Interviewer: The target is a type II toxin-antitoxin system PemK/MazF family toxin from Bacillales: MMEMEKKASFRNGKQIQMFVKRGELWRADLSGLDAFNRREVILLILQNDMGNRFSPTSIAVLSAKEDQEDDQYIETIYRKTSYGFLKIRLDVCQLSTIDKRGRLIERLGRVNDRILENIERKYAVLLKGA

The starting antibody Fv, numbered sequentially along each chain, is: VH: QVQLVQSGAEVKKPGSSVKVSCKASGGRFSYDQFSWVRQAPGQGLEWMGSILIEKGLANYAQKFQGRVTITADESTSTAYMELSSLRSEDTAVYYCARLNVFYLKHWGQGTLVTVSS VL: DIQMTQSPSSVSASVGDRVTITCRASQGIKKNLNWYQQKPGKAPKLLIYAASYLSSGVPSRFSGSGSGTDFTLTISSLQPEDFATYYCQQPKLPWTFGQGTKVEIK

Here is the predicted structure of the unmutated complex.
């Protein structure tokens, strides 16, 4: 293994600093990207692991704005972390492609399949034309 | 905008208890997580504990475990911190603050608790 | 527990001076470091979170840097309203604060 490149993988001569997995929760930096001018959010990785292995980007659902009302598109997760008990509100309407290397700060954990299934059902409703 | 208004100053005898309130307005109280931080005269800041309101789940600093109880009442949008078995070294200003996951942006005005014989 | 050590404990400075305050963590905390400003008789005010992000409404003369164990808060040109005590803080349980750095008028 080319350990001197640390967590990076190589592809087209570029180092890809990290591998993420579907269902992981991350602190992320959205500087210059977020429509609501947020700097730091919590996000959930939705992209499958084949895509995650080889792409410099991943697809993620972002946390809701602090003052946003709950609705049918908010998936709420409670987690005990090293920061304490976290209430994480994911807004399935905020689906984003994110650069893994430049934007992912810290992994907070991984959700179970039930949470992923809930999110998939919400997308089925959200993306259905009729 | 979030506003946090705390109860007034208190003078207590050693061995007694104090319960400080923190009333929140302008936010979504049931979604909030609150932290309690104290500051002895001329000293630095010391975290005491936090509560996730909706679940009633609290975390306490080990120093205060067994003496501190942090609670909330959603019907009045009020968080509480009760400290028992008071000693003179518990004389401090007690702050409540609304916790954004990683930091404290909204703070109450502080409540001076004086413990004297 | 993660201990936070600030340096210096106090600094005397004049308006317009560049002031640098350091904070050291007893173990690596990546960028999990916040800075607060406190004036006498007032609650602390968040200045910087995640080592380098300015809280809304904080003047651009404040900046933070660092990662791992060593962090700095810099005031590029000290103003009269900046005379206060500054605290660093790490947000993993149990939360710990540095002991404070008082910035005084020279």
């Amino acid at each position: 293994m080319m350990e001197m490149e640390k967590k990076a993988s190589f592809r087209n001569g570029k180092q890809i600093q990290m591998f993420v997995k579907r269902g992981e929760l991350w602190r992320a930096d959205l500087s210059g990207l977020d429509a609501f001018n947020r700097r730091e959010v919590i996000l959930l990785i939705l992209q499958n692991d084949m895509g995650n292995r080889f792409s410099p980007t991943s697809i993620a659902v972002l946390s809701a704005k602090e003052d946003q009302e709950d609705d049918q598109y908010i998936e709420t997760i409670y987690r005990k972390t090293s920061y304490g008990f976290l209430k994480i509100r994911l807004d399935v309407c905020q689906l984003s492609t994110i650069d893994k290397r430049g934007r992912l700060i810290e992994r907070l954990g991984r959700v179970n399949d039930r949470i992923l299934e809930n999110i998939e059902r919400k997308y089925a409703v959200l993306l259905k034309g009729a | 905008q979030v506003q946090l208004v705390q109860s007034g100053a208190e003078v207590k005898k050693p061995g007694s208890s104090v319960k400080v309130s923190c009333k929140a307005s302008g936010g979504r109280f049931s979604y909030d997580q609150f932290s309690w931080v104290r500051q002895a005269p001329g000293q630095g800041l010391e975290w005491m504990g936090s509560i996730l309101i909706e679940k009633g789940l609290a975390n306490y600093a080990q120093k205060f475990q067994g003496r501190v109880t942090i609670t909330a009442d959603e019907s009045t949008s009020t968080a509480y911190m009760e400290l028992s078995s008071l000693r003179s070294e518990d004389t401090a200003v007690y702050y409540c603050a609304r916790l954004n996951v990683f930091y404290l942006k909204h703070w109450g005005q502080g409540t001076l608790v004086t413990v004297s014989s | 527990d993660i201990q936070m050590t600030q340096s210096p404990s106090s600094v005397s400075a004049s308006v317009g001076d560049r002031v640098t305050i350091t904070c050291r963590a007893s173990q690596g905390i990546k960028k999990n470091l916040n800075w607060y400003q406190q004036k006498p008789g007032k609650a602390p005010k968040l200045l910087i979170y995640a080592a380098s992000y300015l809280s809304s409404g904080v003047p651009s003369r404040f900046s933070g840097s660092g990662s791992g164990t060593d962090f700095t808060l810099t005031i590029s040109s000290l103003q009269p309203e900046d005379f206060a005590t500054y605290y660093c803080q790490q947000p993993k349980l149990p939360w710990t604060f540095g002991q404070g750095t008082k910035v005084e008028i020279k």

Designer: Every structure and outcome here is a computed prediction, not a laboratory measurement.

Interviewer: I only want changes that improve binding. Does VH Tyr31Phe qualify?

Designer: It doesn't; predicted binding is flat. Tyr31 hydrogen-bonds to the target's Asp70 and lies against Lys87 and Arg89. Phenylalanine lacks the hydroxyl and makes no stable contact, so those interactions seem dispensable. We keep the starting design.

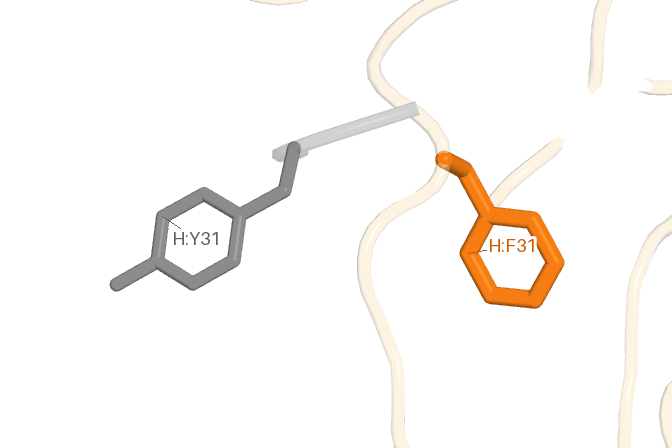
VH Tyr31Phe, with the old binder laid onto the new pose, old side chain gray and new orange; target residues would be blue, but none is close enough to draw. These views use one predicted model apiece and draw its polar contacts as dashes; the discussion ignores those that don't recur across predictions.

Interviewer: Is VH Tyr31Phe + VH Leu57Lys + VL Tyr49Asn + VL Leu93Asn an improvement or a regression?

Designer: Neither; it is predicted to perform on par, so we leave it. Phe31 now meets the target's Lys87, Lys57 still touches Phe85, and Asn49 gains a hydrogen bond to Glu40. Asn93 keeps the backbone bond to Ser82 but loses leucine's contact with Tyr83 and Gly84. Gains and losses may cancel.

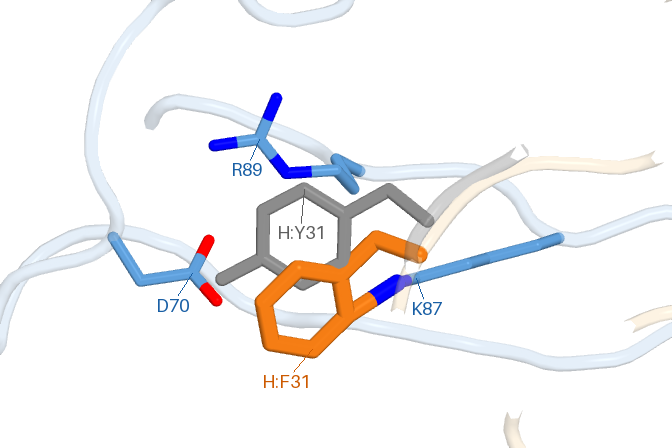
VH Tyr31Phe with target Asp70, Lys87 and Arg89.

Interviewer: Is binding diminished with VH Tyr31Trp + VH Phe102His + VL Tyr49Arg + VL Leu93His?

Designer: Yes, in the prediction, so we discard it. His102, in CDR-H3, adds a hydrogen bond to the target's Glu40, while Arg49 stays peripheral. Trp31 loses the Asp70 hydrogen bond and the Lys87 contact, and His93 leaves Tyr83 and Gly84. Poorer nonpolar contact may contribute, but no change is isolated.

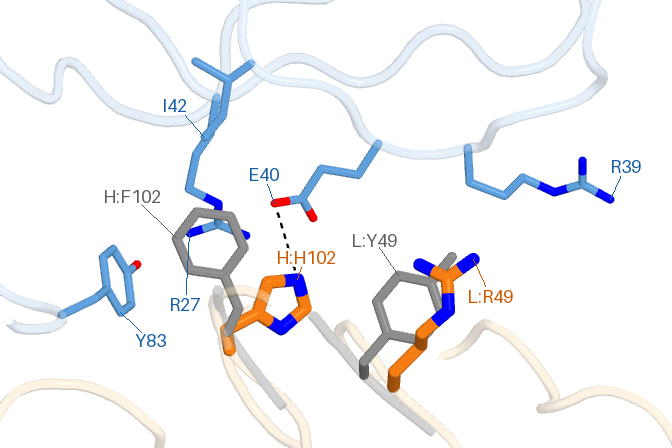
VH Phe102His and VL Tyr49Arg with target Arg27, Arg39, Glu40, Ile42 and Tyr83.

Interviewer: Does VH Phe102Glu + VL Lys30Arg + VL Tyr53Trp + VL Leu93Phe tighten or loosen the modelled complex?

Designer: It loosens it greatly and is dropped. The binder cannot be placed reliably, so there are no new contacts to read. Phe102 sits among the target's Arg27, Glu40 and Tyr83, and an acid beside Glu40 is one suspect.

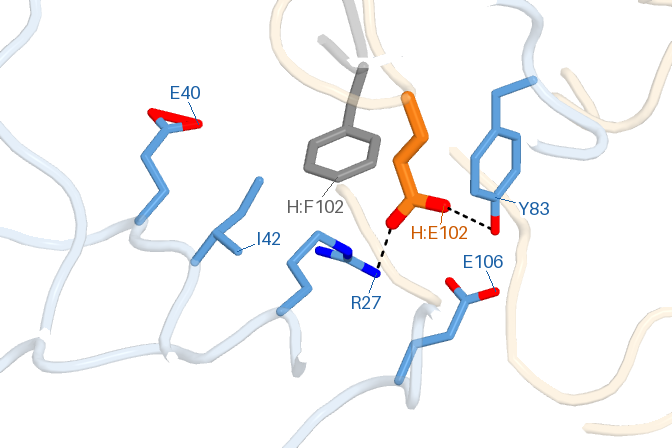
VH Phe102Glu with target Arg27, Glu40, Ile42, Tyr83 and Glu106.

Interviewer: Which way does VH Val101Leu + VL Asn32Ser shift affinity?

Designer: Upward, by prediction, making this the best design so far. The longer Leu101 reaches the target's Ile42, and VH Phe102 picks up Leu86, which valine touched. Ser32, in CDR-L1, keeps hydrogen bonds to Arg27 and Tyr83 but gives up Glu106, which VL Lys30 now contacts. Better filling of the hydrophobic patch is plausible, though either change could be responsible.

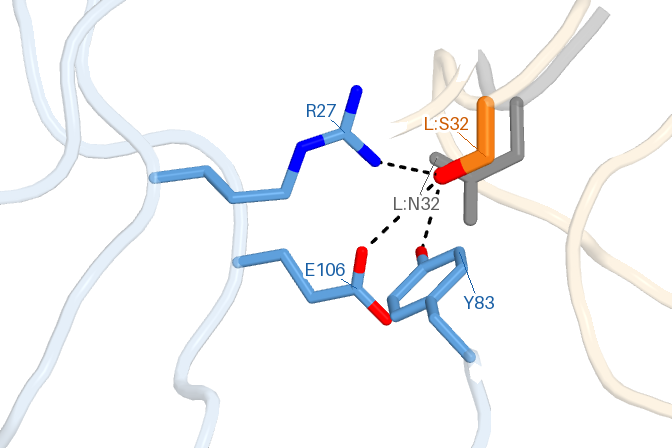
VL Asn32Ser with target Arg27, Tyr83 and Glu106.

Interviewer: Does VH Leu57Ile qualify as a gain?

Designer: It doesn't; expected binding is level, and leucine stays. Either isomer rests on the target's Phe85, so this CDR-H2 contact seems tolerant of shape.

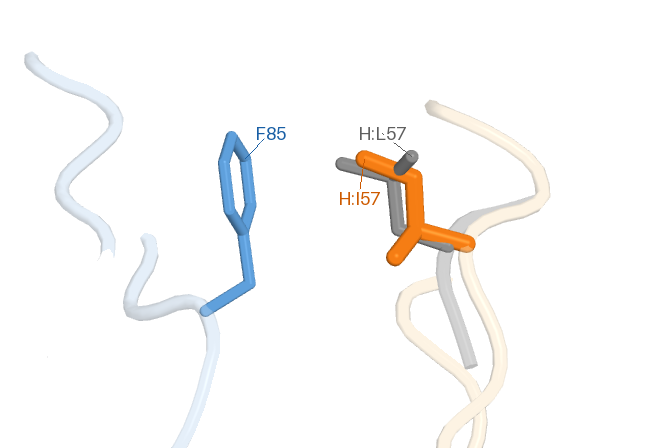
VH Leu57Ile with target Phe85.

Interviewer: Is VL Pro91Ser + VL Lys92Ala a step forward or back?

Designer: A step back in the model, so both are rejected. These CDR-L3 residues lie against the target's Tyr83, and Lys92 forms a salt bridge with Glu106. Serine and alanine only graze the target, the pose shifts, and VH Phe102 also loses Tyr83. That ring seems to need close support.

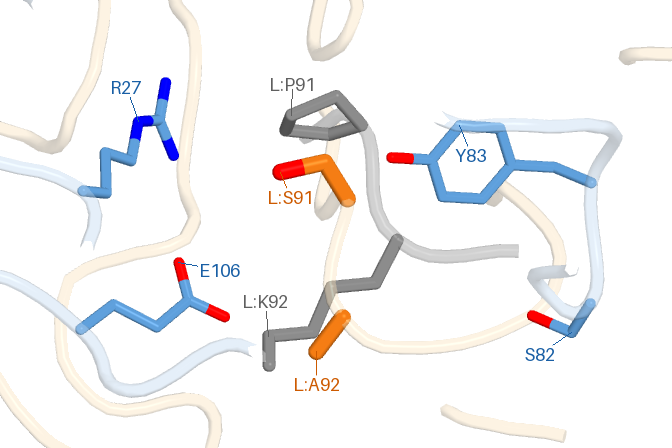
VL Lys92Ala and VL Pro91Ser with target Arg27, Ser82, Tyr83 and Glu106.

Interviewer: Does binding weaken with VL Ser32Asn + VL Leu93Tyr?

Designer: Yes, predicted binding falls sharply, and we keep neither. Asn32 regains its hydrogen bond to the target's Glu106 while VL Lys30 loses contact there, and Tyr93 retains leucine's contacts. The contacts don't explain so large a drop.

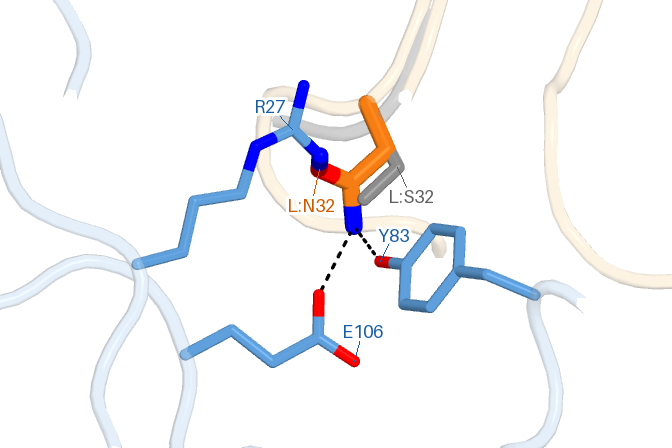
VL Ser32Asn with target Arg27, Tyr83 and Glu106.

Interviewer: What does VL Lys30Ile do to the modelled complex?

Designer: It tightens it, giving a new best design so far. Both side chains lie against the target's Glu106, but lysine forms no salt bridge there. A compact, branched hydrocarbon may fit better than a flexible, charged chain, though the contacts alone don't show why.

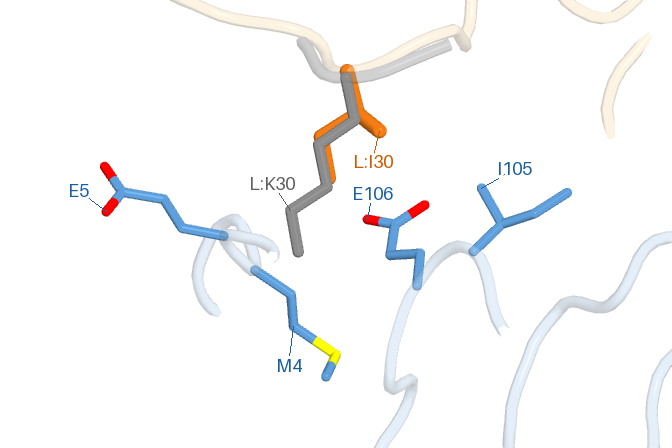
VL Lys30Ile with target Met4, Glu5, Ile105 and Glu106.

Interviewer: Where does affinity go with VH Tyr31Phe + VL Gly28Val + VL Ser32Thr + VL Leu93Ile?

Designer: It is likely unchanged, so nothing carries forward. Phe31 adds contact with the target's Asp70, and Val28 makes no lasting contact. Thr32 bonds to Tyr83 but no longer Arg27, which the backbone of VL Ile30 takes up, perhaps compensating. Ile93 preserves leucine's contacts.

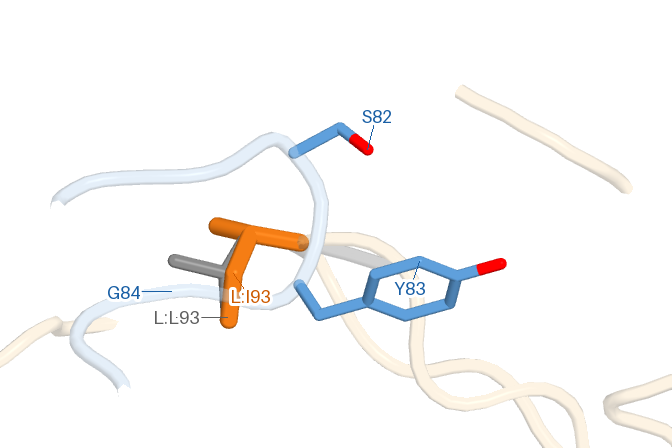
VL Leu93Ile with target Ser82, Tyr83 and Gly84.

Interviewer: Does VH Lys55Tyr + VL Ile29Arg + VL Tyr53Phe + VL Leu93Ile earn a place?

Designer: It doesn't; predicted binding drops steeply. Tyr55 and Ile93 keep the old contacts, but Phe53, in CDR-L2, cannot hydrogen-bond to the target's Asp29. Arg29 stays off the target yet may disturb its own loop, since VL Ile30 loses Glu106 and VL Ser32 loses its bond to Tyr83. Those causes can't be separated.

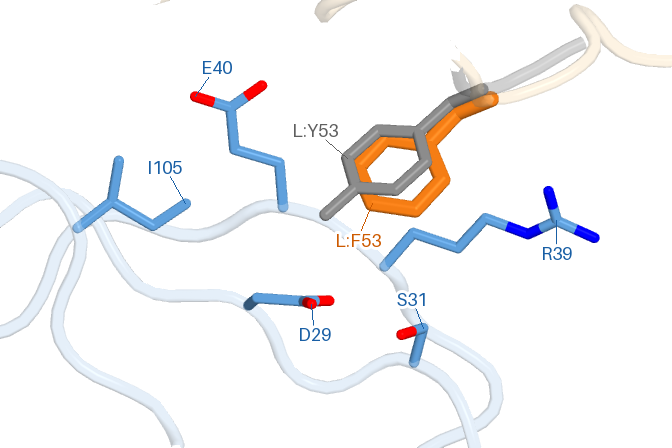
VL Tyr53Phe with target Asp29, Ser31, Arg39, Glu40 and Ile105.

Interviewer: Is VH Tyr31Asn + VH Asp32Tyr + VH Glu54Asp + VH Lys55Leu an improvement or a regression?

Designer: A predicted improvement, and it becomes the best design so far. In CDR-H1, Asn31 hydrogen-bonds to the target's Lys87 and the Glu66 backbone. Asp32 had no stable partner, whereas Tyr32 rests on Glu66 and bonds to Asp67. Asp54 keeps the Tyr78 hydrogen bond and Lys87 salt bridge while nestling against both, and Leu55 still touches Tyr78. Trading an acid for a hydrogen-bond donor plausibly suits this acidic loop, but the credit belongs to the set.

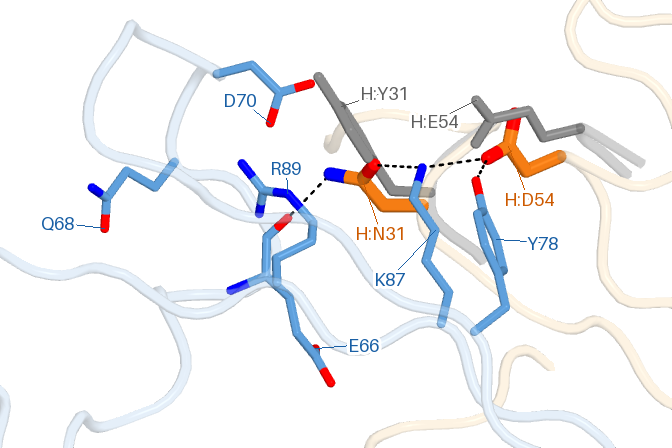
VH Tyr31Asn and VH Glu54Asp with target Glu66, Gln68, Asp70, Tyr78, Lys87 and Arg89.

Interviewer: Is binding reduced by VH Tyr32Lys + VH Leu55Phe + VH Phe102Trp + VL Lys92Trp?

Designer: Yes, the model says so, and we set it aside. Lys32 forms salt bridges with the target's Glu66 and Asp67, Phe55 adds Phe85, Trp102 bonds to Glu40 but leaves Leu86, and Trp92 trades the Glu106 salt bridge for bonds to Ser82 and Tyr83. Meanwhile VH Ser30, Asn31 and Gln33 lose hydrogen bonds involving backbone atoms. The new contacts may come at the cost of CDR-H1's fit.

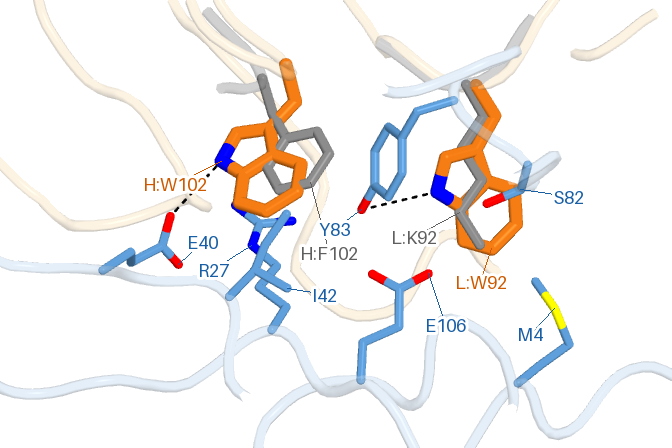
VH Phe102Trp and VL Lys92Trp with target Met4, Arg27, Glu40, Ile42, Ser82, Tyr83 and Glu106.

Interviewer: Does VL Lys92Tyr tighten or loosen things?

Designer: Neither; the modelled complex is about as tight, and lysine stays. Tyrosine still covers the target's Ser82 and Tyr83, with hydrogen bonds to Tyr83 and Glu106 replacing the salt bridge. The charge seems replaceable here.

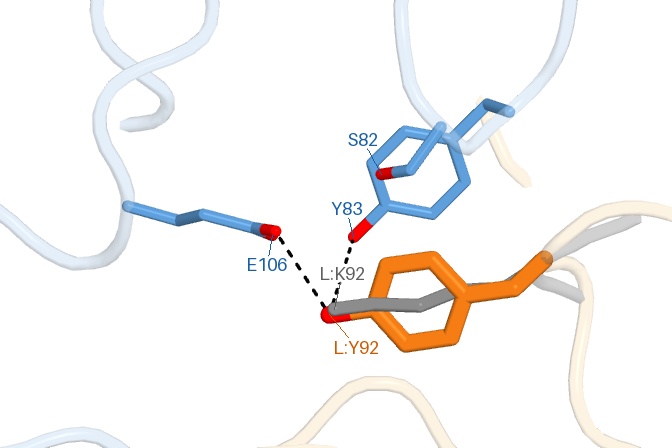
VL Lys92Tyr with target Ser82, Tyr83 and Glu106.

Interviewer: Which way does VH Leu52Glu + VH Asp54Pro + VH Phe102Asp + VL Gly28Tyr move affinity?

Designer: Far downward in the prediction, so it is dropped. Glu52 leaves the target's Phe85 for Lys87, Pro54 forfeits the Tyr78 hydrogen bond and Lys87 salt bridge, and Tyr28 stays off the target. Asp102 pairs with Arg27 but sits near the like-charged Glu40 and loses Leu86. Several of these could hurt.

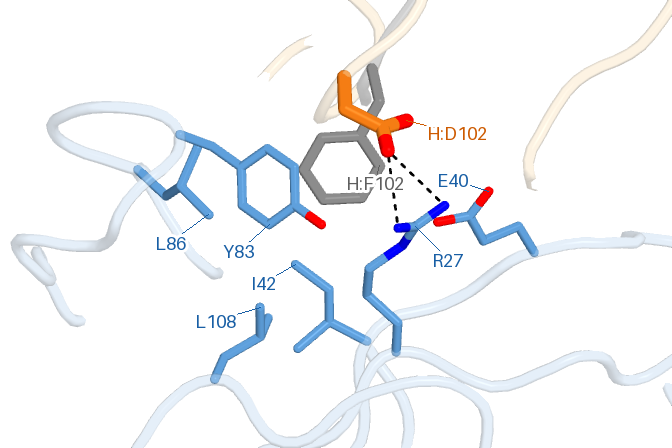
VH Phe102Asp with target Arg27, Glu40, Ile42, Tyr83, Leu86 and Leu108.

Interviewer: Is VH Asp54Asn worth adopting?

Designer: It isn't; predicted binding goes down. Asparagine is similar in size and keeps the hydrogen bond to the target's Tyr78, but the Lys87 salt bridge disappears, and VH Arg28 loses Asp67. As the only change, it suggests that the negative charge matters.

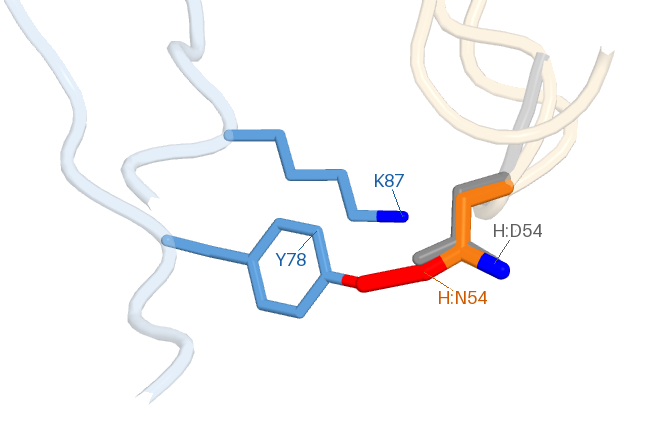
VH Asp54Asn with target Tyr78 and Lys87.

Interviewer: Which design is best overall?

Designer: The one carrying VH Tyr31Asn + VH Asp32Tyr + VH Glu54Asp + VH Lys55Leu + VH Val101Leu + VL Lys30Ile + VL Asn32Ser. It is predicted to bind far better than the start, with a confidently modelled interface: VH: QVQLVQSGAEVKKPGSSVKVSCKASGGRFSNYQFSWVRQAPGQGLEWMGSILIDLGLANYAQKFQGRVTITADESTSTAYMELSSLRSEDTAVYYCARLNLFYLKHWGQGTLVTVSS VL: DIQMTQSPSSVSASVGDRVTITCRASQGIIKSLNWYQQKPGKAPKLLIYAASYLSSGVPSRFSGSGSGTDFTLTISSLQPEDFATYYCQQPKLPWTFGQGTKVEIK

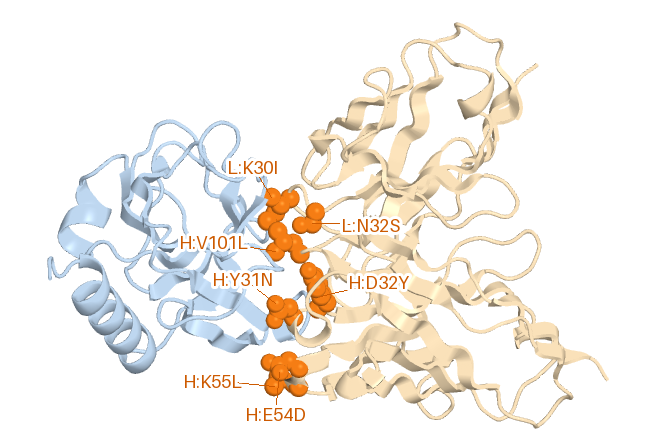
The whole final complex, target pale blue and binder pale orange, with side chains that differ from the start as orange spheres.

Interviewer: So what does this target want from a binder?

Designer: The predictions favor enclosing the target's Tyr83 with VH Phe102 and VL Pro91, Leu93, Ser32 and a long side chain at 92, lysine or tyrosine. They favor nonpolar residues at VH 101 by Ile42, VH 52 and 57 by Phe85, and VH 55 by Tyr78, and the final design has VL Tyr53 bonding to Asp29. The target's loop at Glu66 and Asp67 appears to suit hydrogen-bond donors such as VH Asn31 and Tyr32. The clearest single-change evidence supports isoleucine at VL 30 and an acid at VH 54, facing the target's Lys87.

They argue against neutralizing that acid, shrinking VL 91 and 92 together, or replacing VH Phe102, especially with an acid, although that position never changes alone. Extra hydrogen bonds and salt bridges don't reliably raise predicted affinity, particularly when the existing fit suffers.